# An antibody Fv against the manganese regulator MntR

A phenylalanine on a loop between helices marks this site on MntR, a manganese transport regulator from Eubacteriales. Small and aliphatic side chains surround it, and a strongly acidic stretch of helix lies alongside. All structures and binding outcomes described here come from computational prediction, not experiment.

Target sequence: MKIYALGADYLEAVLVLQKKKGMVRSVDLARHMGFSKPSISHAVGVLKNGGFLTVDEDGYLHLTEDEREVAEKIYEKYIESQG

Starting Fv: VH: EVQLQESGPSLVKPSQTLSLTCSVTGDSISIDRWNWIRKFPGNKLEYMGYISSSGNTYYSPSLKSRISITRDTSKNQHYLQLNSVTSEDTATYYCASIGRYEFRILDYWGQGTTLTVSS VL: DIVMTQSHKFMSTSVGHRVSITCKASQDILNFLAWYQQKPGQSPKLLIYWASNRHTGVPDRFTGSGSGTDFTLTISNVQSEDLADYFCQQSSGKPSTFGGGTKLEIK

Structure prediction before any mutation:
């Protein structure tokens, strides 16, 4: 099975899990999306270097302040689609 | 419908500061990040920076010492200032913004304004 | 900076034919790749976002593909109005960067 990494899907997943669980690690993201740990680790690295998220000293993922405002608008669309 | 329009001088002398305005009409609450991009005579596009709805700024490293992006939310206007210009700053300048629901996608663009730096 | 390379500055085709425009990133950008069309005298217009998603109103003859470092914009059944510059843009890293453009000419 080939799994393609979709950058925006990763960010939406982080946002959804953060709203549901409060604190999100790479393993939570891997379970939620059904991707391998190496794929998630690579994607998180790309997103961190790109200024989308940070990883704190306990391994938790956080959207950067720059991206938070846009992410909240994306989350609102996601909630509307869930009906 | 949201529309963006650049305005400002078409000619600036070397060593002066260029100042451009981006005016937004329509429903601006659904868009974010007010970006400036320029296109050089050789057809090369360069990303310059942005200001967000919350006032956060980002400036490309190559321009960081010379660029300032500000806003006036009451006028729905955003401003580009570039100091100490040279003939290499001759370009068409665009403002552009991120549409709702998408990260870092520039789906609203102004018409562009051409600025020449010449003696 | 992430370098985006469009290896062909010019491409020529005929109405009804298929053309593919390529874009290569200097590092993995996932699917954070957009394609823009710029017709003479106009501003850029978003065609494709996230490598493969057509923006609203874009004809289905425009198809984006690829991920990671290698990306392609394919125009099927080319029309005379497709005469334009086509640019790719990565938004994975800061600063965002553009390819050098590919000018499509219609015979």
């Amino acid at each position: 099975m080939k799994i393609y990494a979709l950058g925006a899907d990763y960010l939406e997943a982080v946002l959804v899990l953060q709203k549901k669980k409060g604190m999100v690690r790479s393993v939570d993201l891997a379970r939620h999306m059904g991707f391998s740990k190496p794929s998630i680790s690579h994607a998180v690295g790309v997103l961190k270097n790109g200024g989308f998220l940070t990883v704190d000293e306990d391994g938790y993922l956080h959207l950067t302040e720059d991206e938070r405002e846009v992410a909240e608008k994306i989350y609102e669309k996601y909630i509307e689609s869930q009906g | 419908e949201v529309q963006l329009q650049e305005s400002g001088p078409s000619l600036v002398k070397p060593s002066q500061t260029l100042s451009l305005t981006c005016s937004v009409t329509g429903d601006s609450i659904s868009i974010d990040r007010w970006n400036w991009i320029r296109k050089f005579p050789g057809n090369k596009l360069e990303y310059m920076g942005y200001i967000s709805s919350s006032g956060n700024t980002y400036y490309s490293p190559s321009l960081k010492s010379r660029i300032s992006i500000t806003r006036d939310t009451s006028k729905n206007q955003h401003y580009l200032q570039l100091n100490s210009v040279t003939s290499e700053d001759t370009a068409t300048y665009y403002c552009a913004s991120i549409g709702r629901y998408e990260f870092r996608i520039l789906d609203y663009w102004g018409q562009g304004t051409t600025l020449t730096v010449s003696s | 900076d992430i370098v985006m390379t469009q290896s062909h500055k010019f491409m020529s085709t005929s109405v009804g034919h298929r053309v593919s425009i390529t874009c290569k990133a200097s590092q993995d950008i996932l699917n954070f790749l957009a394609w823009y069309q710029q017709k003479p005298g106009q501003s850029p217009k978003l065609l494709i976002y996230w490598a493969s998603n057509r923006h609203t109103g874009v004809p289905d003859r425009f198809t984006g593909s690829g991920s990671g470092t290698d990306f392609t914009l394919t125009i099927s059944n080319v029309q005379s109005e497709d005469l334009a510059d086509y640019f790719c843009q990565q938004s994975s890293g800061k600063p965002s960067t553009f390819g050098g453009g590919t000018k499509l000419e219609i015979k």

The prefixes H: and L: mark the binder's heavy and light chains, and unprefixed residues belong to the target. Numbering is sequential along each chain.

In the starting design, H:Phe103 of CDR-H3 rests against that phenylalanine, Phe52, and against Leu11, Glu67, Val70, Ala71 and Ile74. CDR-L1 covers the neighboring nonpolar surface, while polar heavy-chain residues face Asp66, Glu67, Glu69 and Lys73. Each variant is built on the running best, initially this design.

## 1. H:Tyr101→Ser + L:Asp28→Val

H:Tyr101 in CDR-H3 lies against Lys77, and L:Asp28 in CDR-L1 touches and hydrogen-bonds to His42. For the binder carrying both mutations, predicted association is disfavored relative to the running best. Serine only grazes Ile74 and Lys77, and valine only grazes His42. Either lost contact could be responsible.

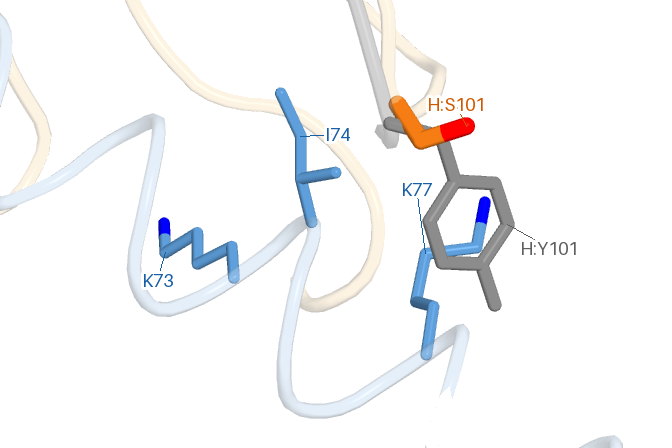
H:Tyr101→Ser near Lys73, Ile74 and Lys77, with the old side chain gray, the new one orange and target residues blue. The close-ups each come from a single predicted structure, whose polar contacts are dashed; the text counts only contacts that most of the models share.

## 2. L:Lys94→Glu

L:Lys94 in CDR-L3 brushes Gly50, Asp66 and Glu67. The predicted effect of the mutation on binding is negative. Glutamate finds no lasting contact, and H:Tyr50 loses its hydrogen bond to Asp66. Reversing a charge near this acidic patch plausibly turns attraction into repulsion.

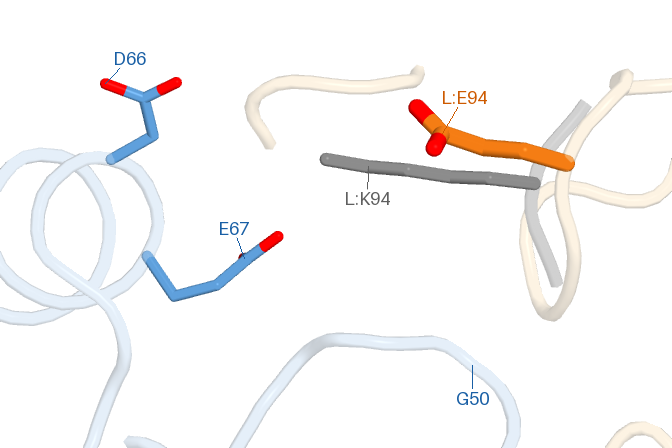
L:Lys94→Glu with Gly50, Asp66 and Glu67.

## 3. H:Arg33→Glu

H:Arg33 in CDR-H1 forms a salt bridge with Glu67, lies against Asp66 and hydrogen-bonds to its backbone. Carrying glutamate, the binder is predicted to bind far worse than the running best. The complex cannot be modelled reliably, so its new contacts are unknown. The mutation probably both removes an anchor and sets a carboxylate against two others.

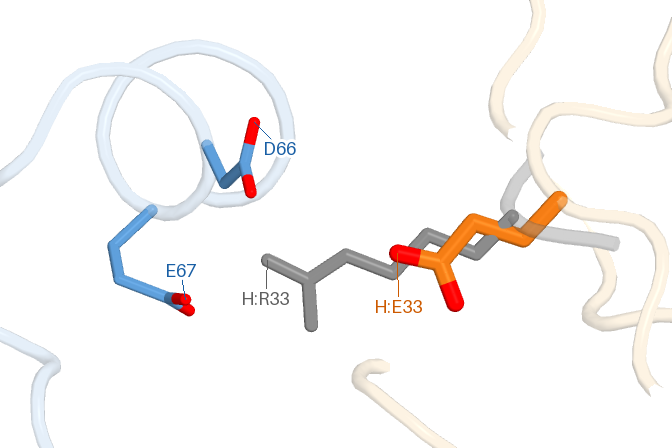
H:Arg33→Glu with Asp66 and Glu67.

## 4. H:Ile29→Tyr + L:Pro95→Leu

H:Ile29 in CDR-H1 only skims Lys73, and L:Pro95 in CDR-L3 has no persistent target contact. It would seem that the pair leaves predicted affinity higher, and this variant becomes the running best.

Tyrosine hydrogen-bonds to Glu76, while leucine stays off the target. H:Tyr50 now rests on Asp66, and H:Phe103 reaches Ala8. The new bond may help, as may freeing CDR-L3 from proline's constraint, but the two contributions cannot be separated.

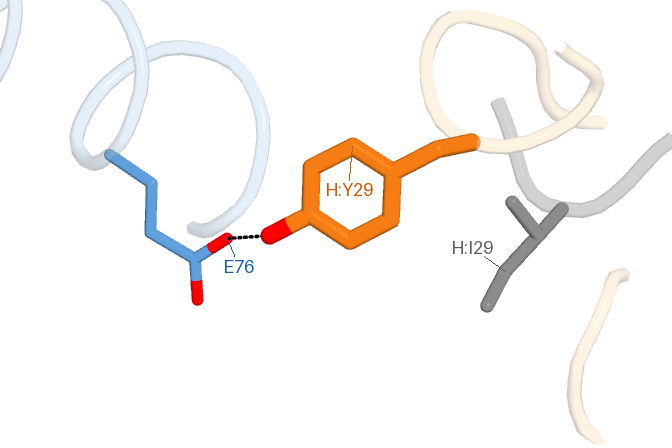
H:Ile29→Tyr with Glu76.

## 5. L:His55→Asn

L:His55 in CDR-L2 makes no sustained contact with the target. When asparagine is introduced, the predicted complex is essentially no different in strength. Asparagine also stays clear, so this polar exchange probably falls outside the interface. The running best is unchanged.

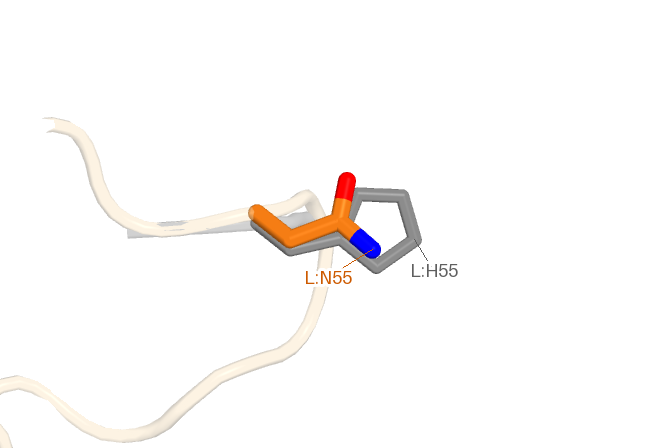
L:His55→Asn, with no target residue near enough to draw.

## 6. H:Arg100→Val

H:Arg100 in CDR-H3 lightly touches Ile74 and Lys77. With valine, predicted association is on par with the running best, which is retained. Valine settles against Lys73 and L:Phe32 gains Leu11, while H:Asn56 loses Asp66 and H:Phe103 loses Ala8. These shifts may cancel, and this arginine had no salt bridge to give up.

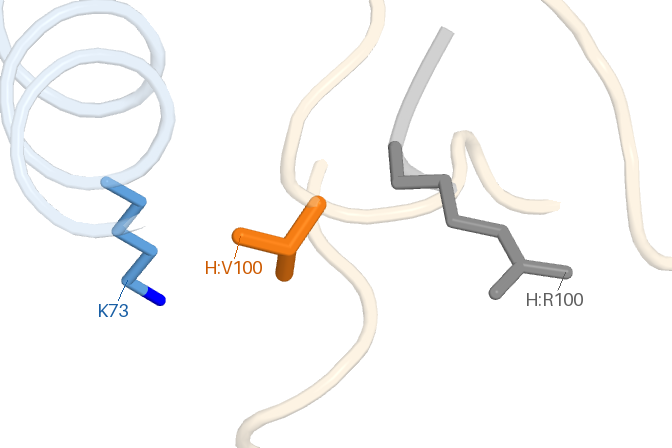
H:Arg100→Val with Lys73, the old binder superimposed on the new pose.

## 7. H:Tyr101→His

In the running best, H:Tyr101 no longer holds a stable target contact. The computed effect of histidine on binding is neutral, and tyrosine stays. Histidine just reaches Ile74. The bond from H:Tyr29 to Glu76 and the contact of H:Phe103 with Ala8 both disappear, suggesting that neither is essential.

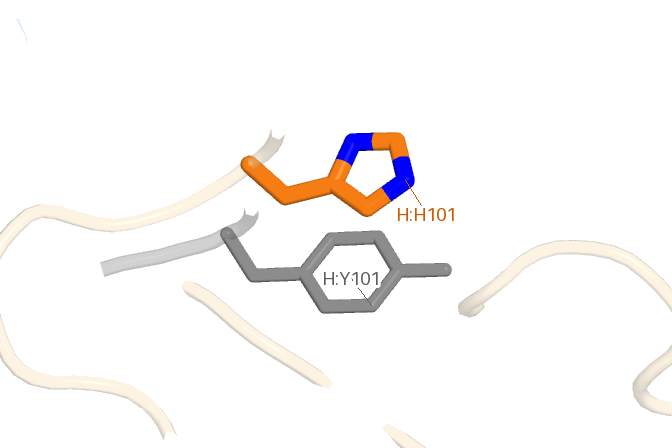
H:Tyr101→His, with no target residue within drawing range.

## 8. H:Arg104→Ile

H:Arg104 in CDR-H3 lies on Phe52, hydrogen-bonds to the Gly50 backbone and forms a salt bridge with Glu67. Carrying isoleucine, the binder is expected to bind worse than the running best.

Isoleucine keeps the Phe52 contact but can make neither polar interaction. H:Ser52 and H:Tyr58 replace H:Tyr50 as partners of Asp66, and H:Ile31 loses its backbone bond to Lys73. Nonpolar contact alone apparently cannot substitute for the guanidinium group.

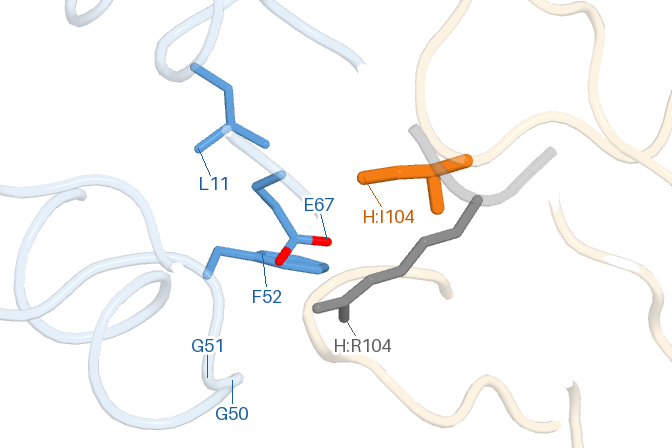
H:Arg104→Ile with Leu11, Gly50, Gly51, Phe52 and Glu67.

## 9. H:Ile98→Thr + H:Arg104→Gly

H:Ile98 in CDR-H3 grazes Val70, while H:Arg104 engages Gly50, Phe52 and Glu67. Together, the mutations appear to leave predicted affinity far lower.

Neither new residue holds the target. CDR-H1 loses its polar links to Lys73 and Glu76, and new CDR-H2 bonds to Asp66 do not compensate. Glycine surrenders even the Phe52 contact that isoleucine kept, which may explain the larger drop, although threonine could share responsibility.

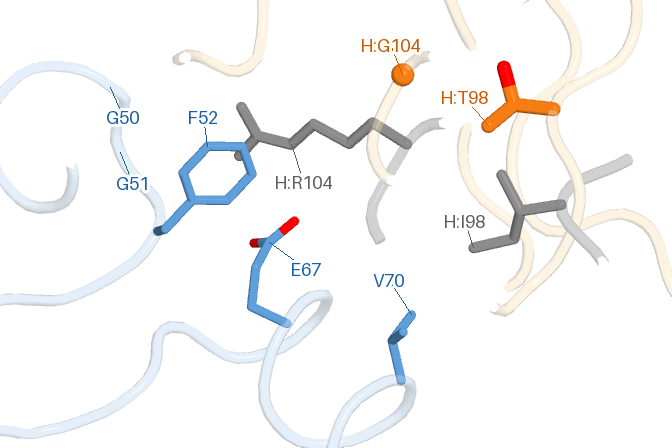
H:Ile98→Thr + H:Arg104→Gly with Gly50, Gly51, Phe52, Glu67 and Val70.

## 10. H:Ser53→Tyr

H:Ser53 in CDR-H2 hydrogen-bonds to Lys73 and makes a backbone hydrogen bond with Glu69. When tyrosine is introduced, the modelled complex is about as tight as before, and serine stays. The Glu69 bond survives and the Lys73 bond is lost. This position seems to have room for a ring but to gain little from one.

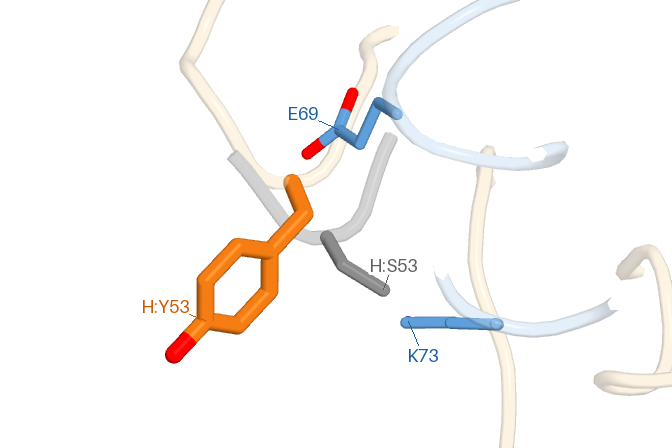
H:Ser53→Tyr with Glu69 and Lys73.

## 11. L:Asp28→Glu

L:Asp28 both touches and hydrogen-bonds to His42. For the binder carrying glutamate, computed association is level with the running best, which stands. The longer acid still lies against His42 but loses the hydrogen bond. Keeping the contact and the charge may be sufficient here.

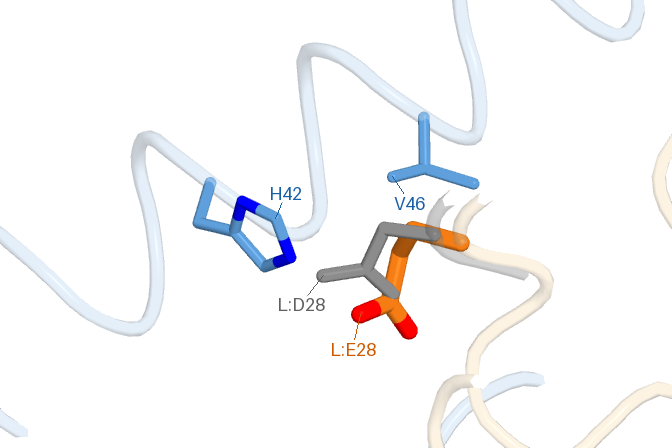
L:Asp28→Glu with His42 and Val46.

## 12. H:Asp32→His

H:Asp32 in CDR-H1 rests on Val70 and Lys73, forming a salt bridge with the lysine while sitting close to the like charge of Glu69. The predicted effect of histidine on binding is neutral, so aspartate remains.

Histidine touches both Val70 and Lys73, but the salt bridge goes, as do the hydrogen bonds of H:Tyr29 and H:Ile31. Relief from repulsion by Glu69 may offset these losses.

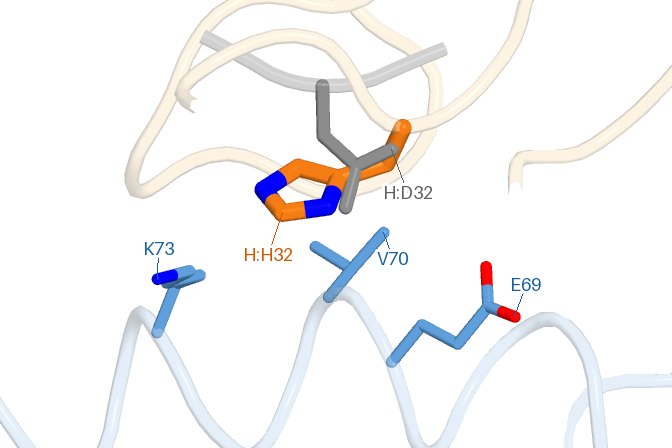
H:Asp32→His with Glu69, Val70 and Lys73.

## 13. L:Ser92→Tyr

L:Ser92 in CDR-L3 makes only glancing contact with Val46, Gly50 and Phe52. Carrying tyrosine, the binder is predicted to bind far worse than the running best.

Tyrosine presses on Val46 and Gly50 and hydrogen-bonds to both backbones. However, L:Asp28 loses its bond to His42, L:Leu30 leaves Ala43, and H:Asn56 leaves Asp66. The ring is probably too large, making its own contacts by displacing the surrounding loops.

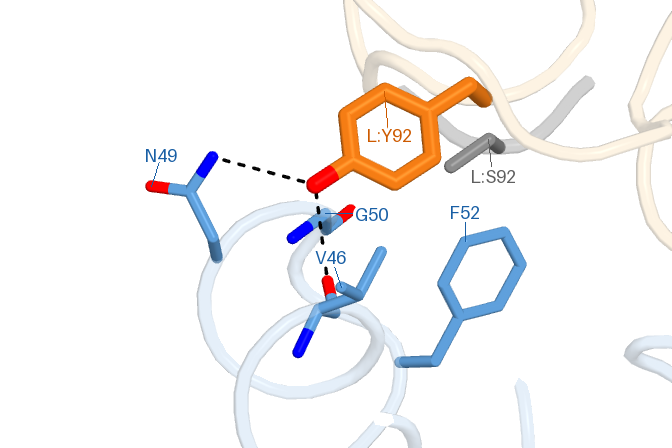
L:Ser92→Tyr with Val46, Asn49, Gly50 and Phe52.

## 14. L:Asn31→Leu

L:Asn31 in CDR-L1 lies against Leu6 and hydrogen-bonds to the Gly7 backbone. Leucine would seem to leave predicted affinity higher, and this variant becomes the running best.

Leucine itself has no consistent target contact in this model, but L:Trp50 now rests on Leu6. A less polar neighbor may let the tryptophan settle there, though the contacts explain the gain only in part.

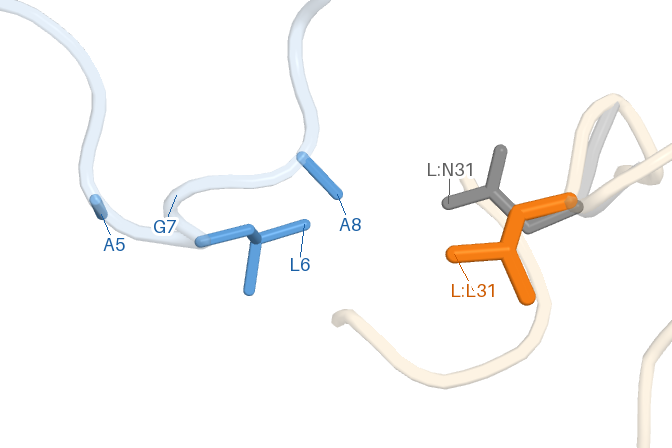
L:Asn31→Leu with Ala5, Leu6, Gly7 and Ala8.

## 15. L:Ser92→Val

L:Ser92 still only skims Val46, Gly50 and Phe52. When valine is introduced, the predicted complex is tighter, and this variant takes over as the running best.

Valine sits against Val46, H:Phe103 regains contact with Phe52, and H:Asp32 eases away from Glu69. Given the result with tyrosine, the likely explanation is a small nonpolar gap that valine fills without crowding.

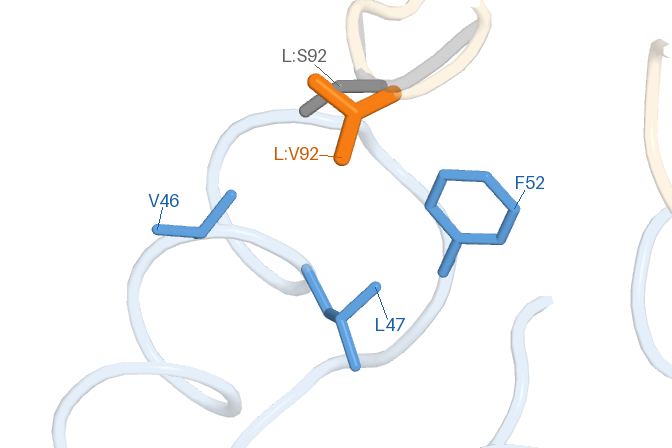
L:Ser92→Val with Val46, Leu47 and Phe52.

## 16. L:Lys94→Glu

In the present design, L:Lys94 brushes only Gly50. With glutamate, predicted association is disfavored relative to the running best, and lysine stays. Glutamate lies against Gly50, and H:Asp32 moves back onto Glu69. The same penalty in two backgrounds suggests a longer-range cost of negative charge near the acidic helix, although direct contacts do not establish this.

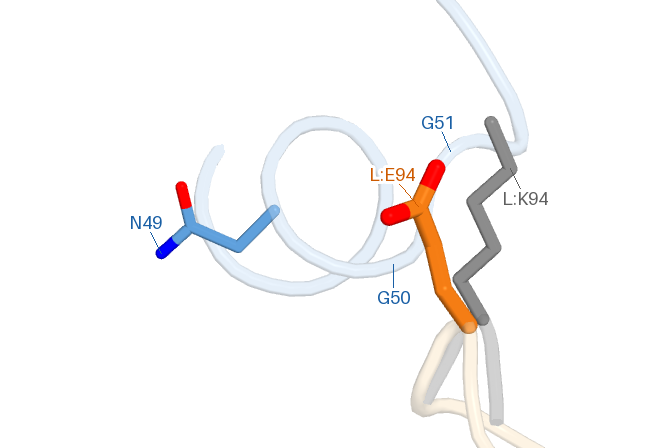
L:Lys94→Glu with Asn49, Gly50 and Gly51.

## What the target wants from a binder

The best design overall is variant 15, carrying H:Ile29→Tyr + L:Asn31→Leu + L:Ser92→Val + L:Pro95→Leu. It is predicted to bind far better than the starting Fv. In its confidently modelled interface, L:Leu31 reaches Tyr4 and Leu6.

Final Fv: VH: EVQLQESGPSLVKPSQTLSLTCSVTGDSYSIDRWNWIRKFPGNKLEYMGYISSSGNTYYSPSLKSRISITRDTSKNQHYLQLNSVTSEDTATYYCASIGRYEFRILDYWGQGTTLTVSS VL: DIVMTQSHKFMSTSVGHRVSITCKASQDILLFLAWYQQKPGQSPKLLIYWASNRHTGVPDRFTGSGSGTDFTLTISNVQSEDLADYFCQQSVGKLSTFGGGTKLEIK

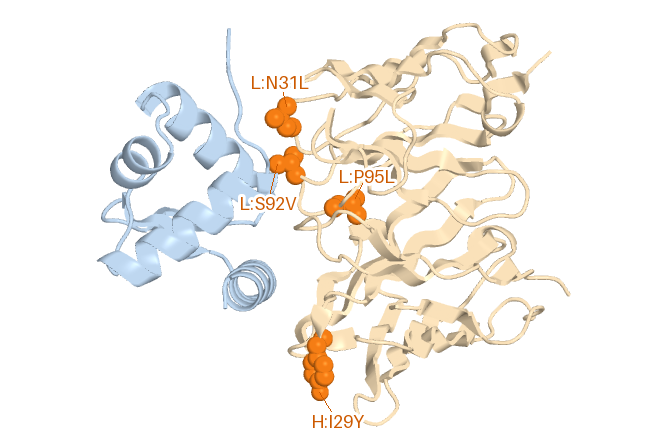
The whole final complex, with the target pale blue, the binder pale orange and side chains that differ from the start as orange spheres.

The predictions favor a nonpolar center flanked by well-placed positive charge. H:Phe103, L:Leu30 and L:Phe32 cover the surface around Phe52 and Leu47, although their own side chains go untested. H:Arg33 and H:Arg104 both pair with Glu67 and hydrogen-bond to the target backbone, and lysine is preferred to glutamate at L:94.

On the light chain, the models favor leucine at L:31, beside Leu6, and a compact hydrophobic side chain at L:92, against Val46. Either acid suits L:28, facing His42. Tyrosine at H:29 and leucine at L:95 are supported only as a pair, while H:32, H:53, H:100, H:101 and L:55 each tolerate a substitution without benefit.

The predictions argue against acids at H:33 or L:94, against stripping H:104 of its guanidinium group, and against a bulky ring at L:92, where new contacts come at the expense of the surrounding fit.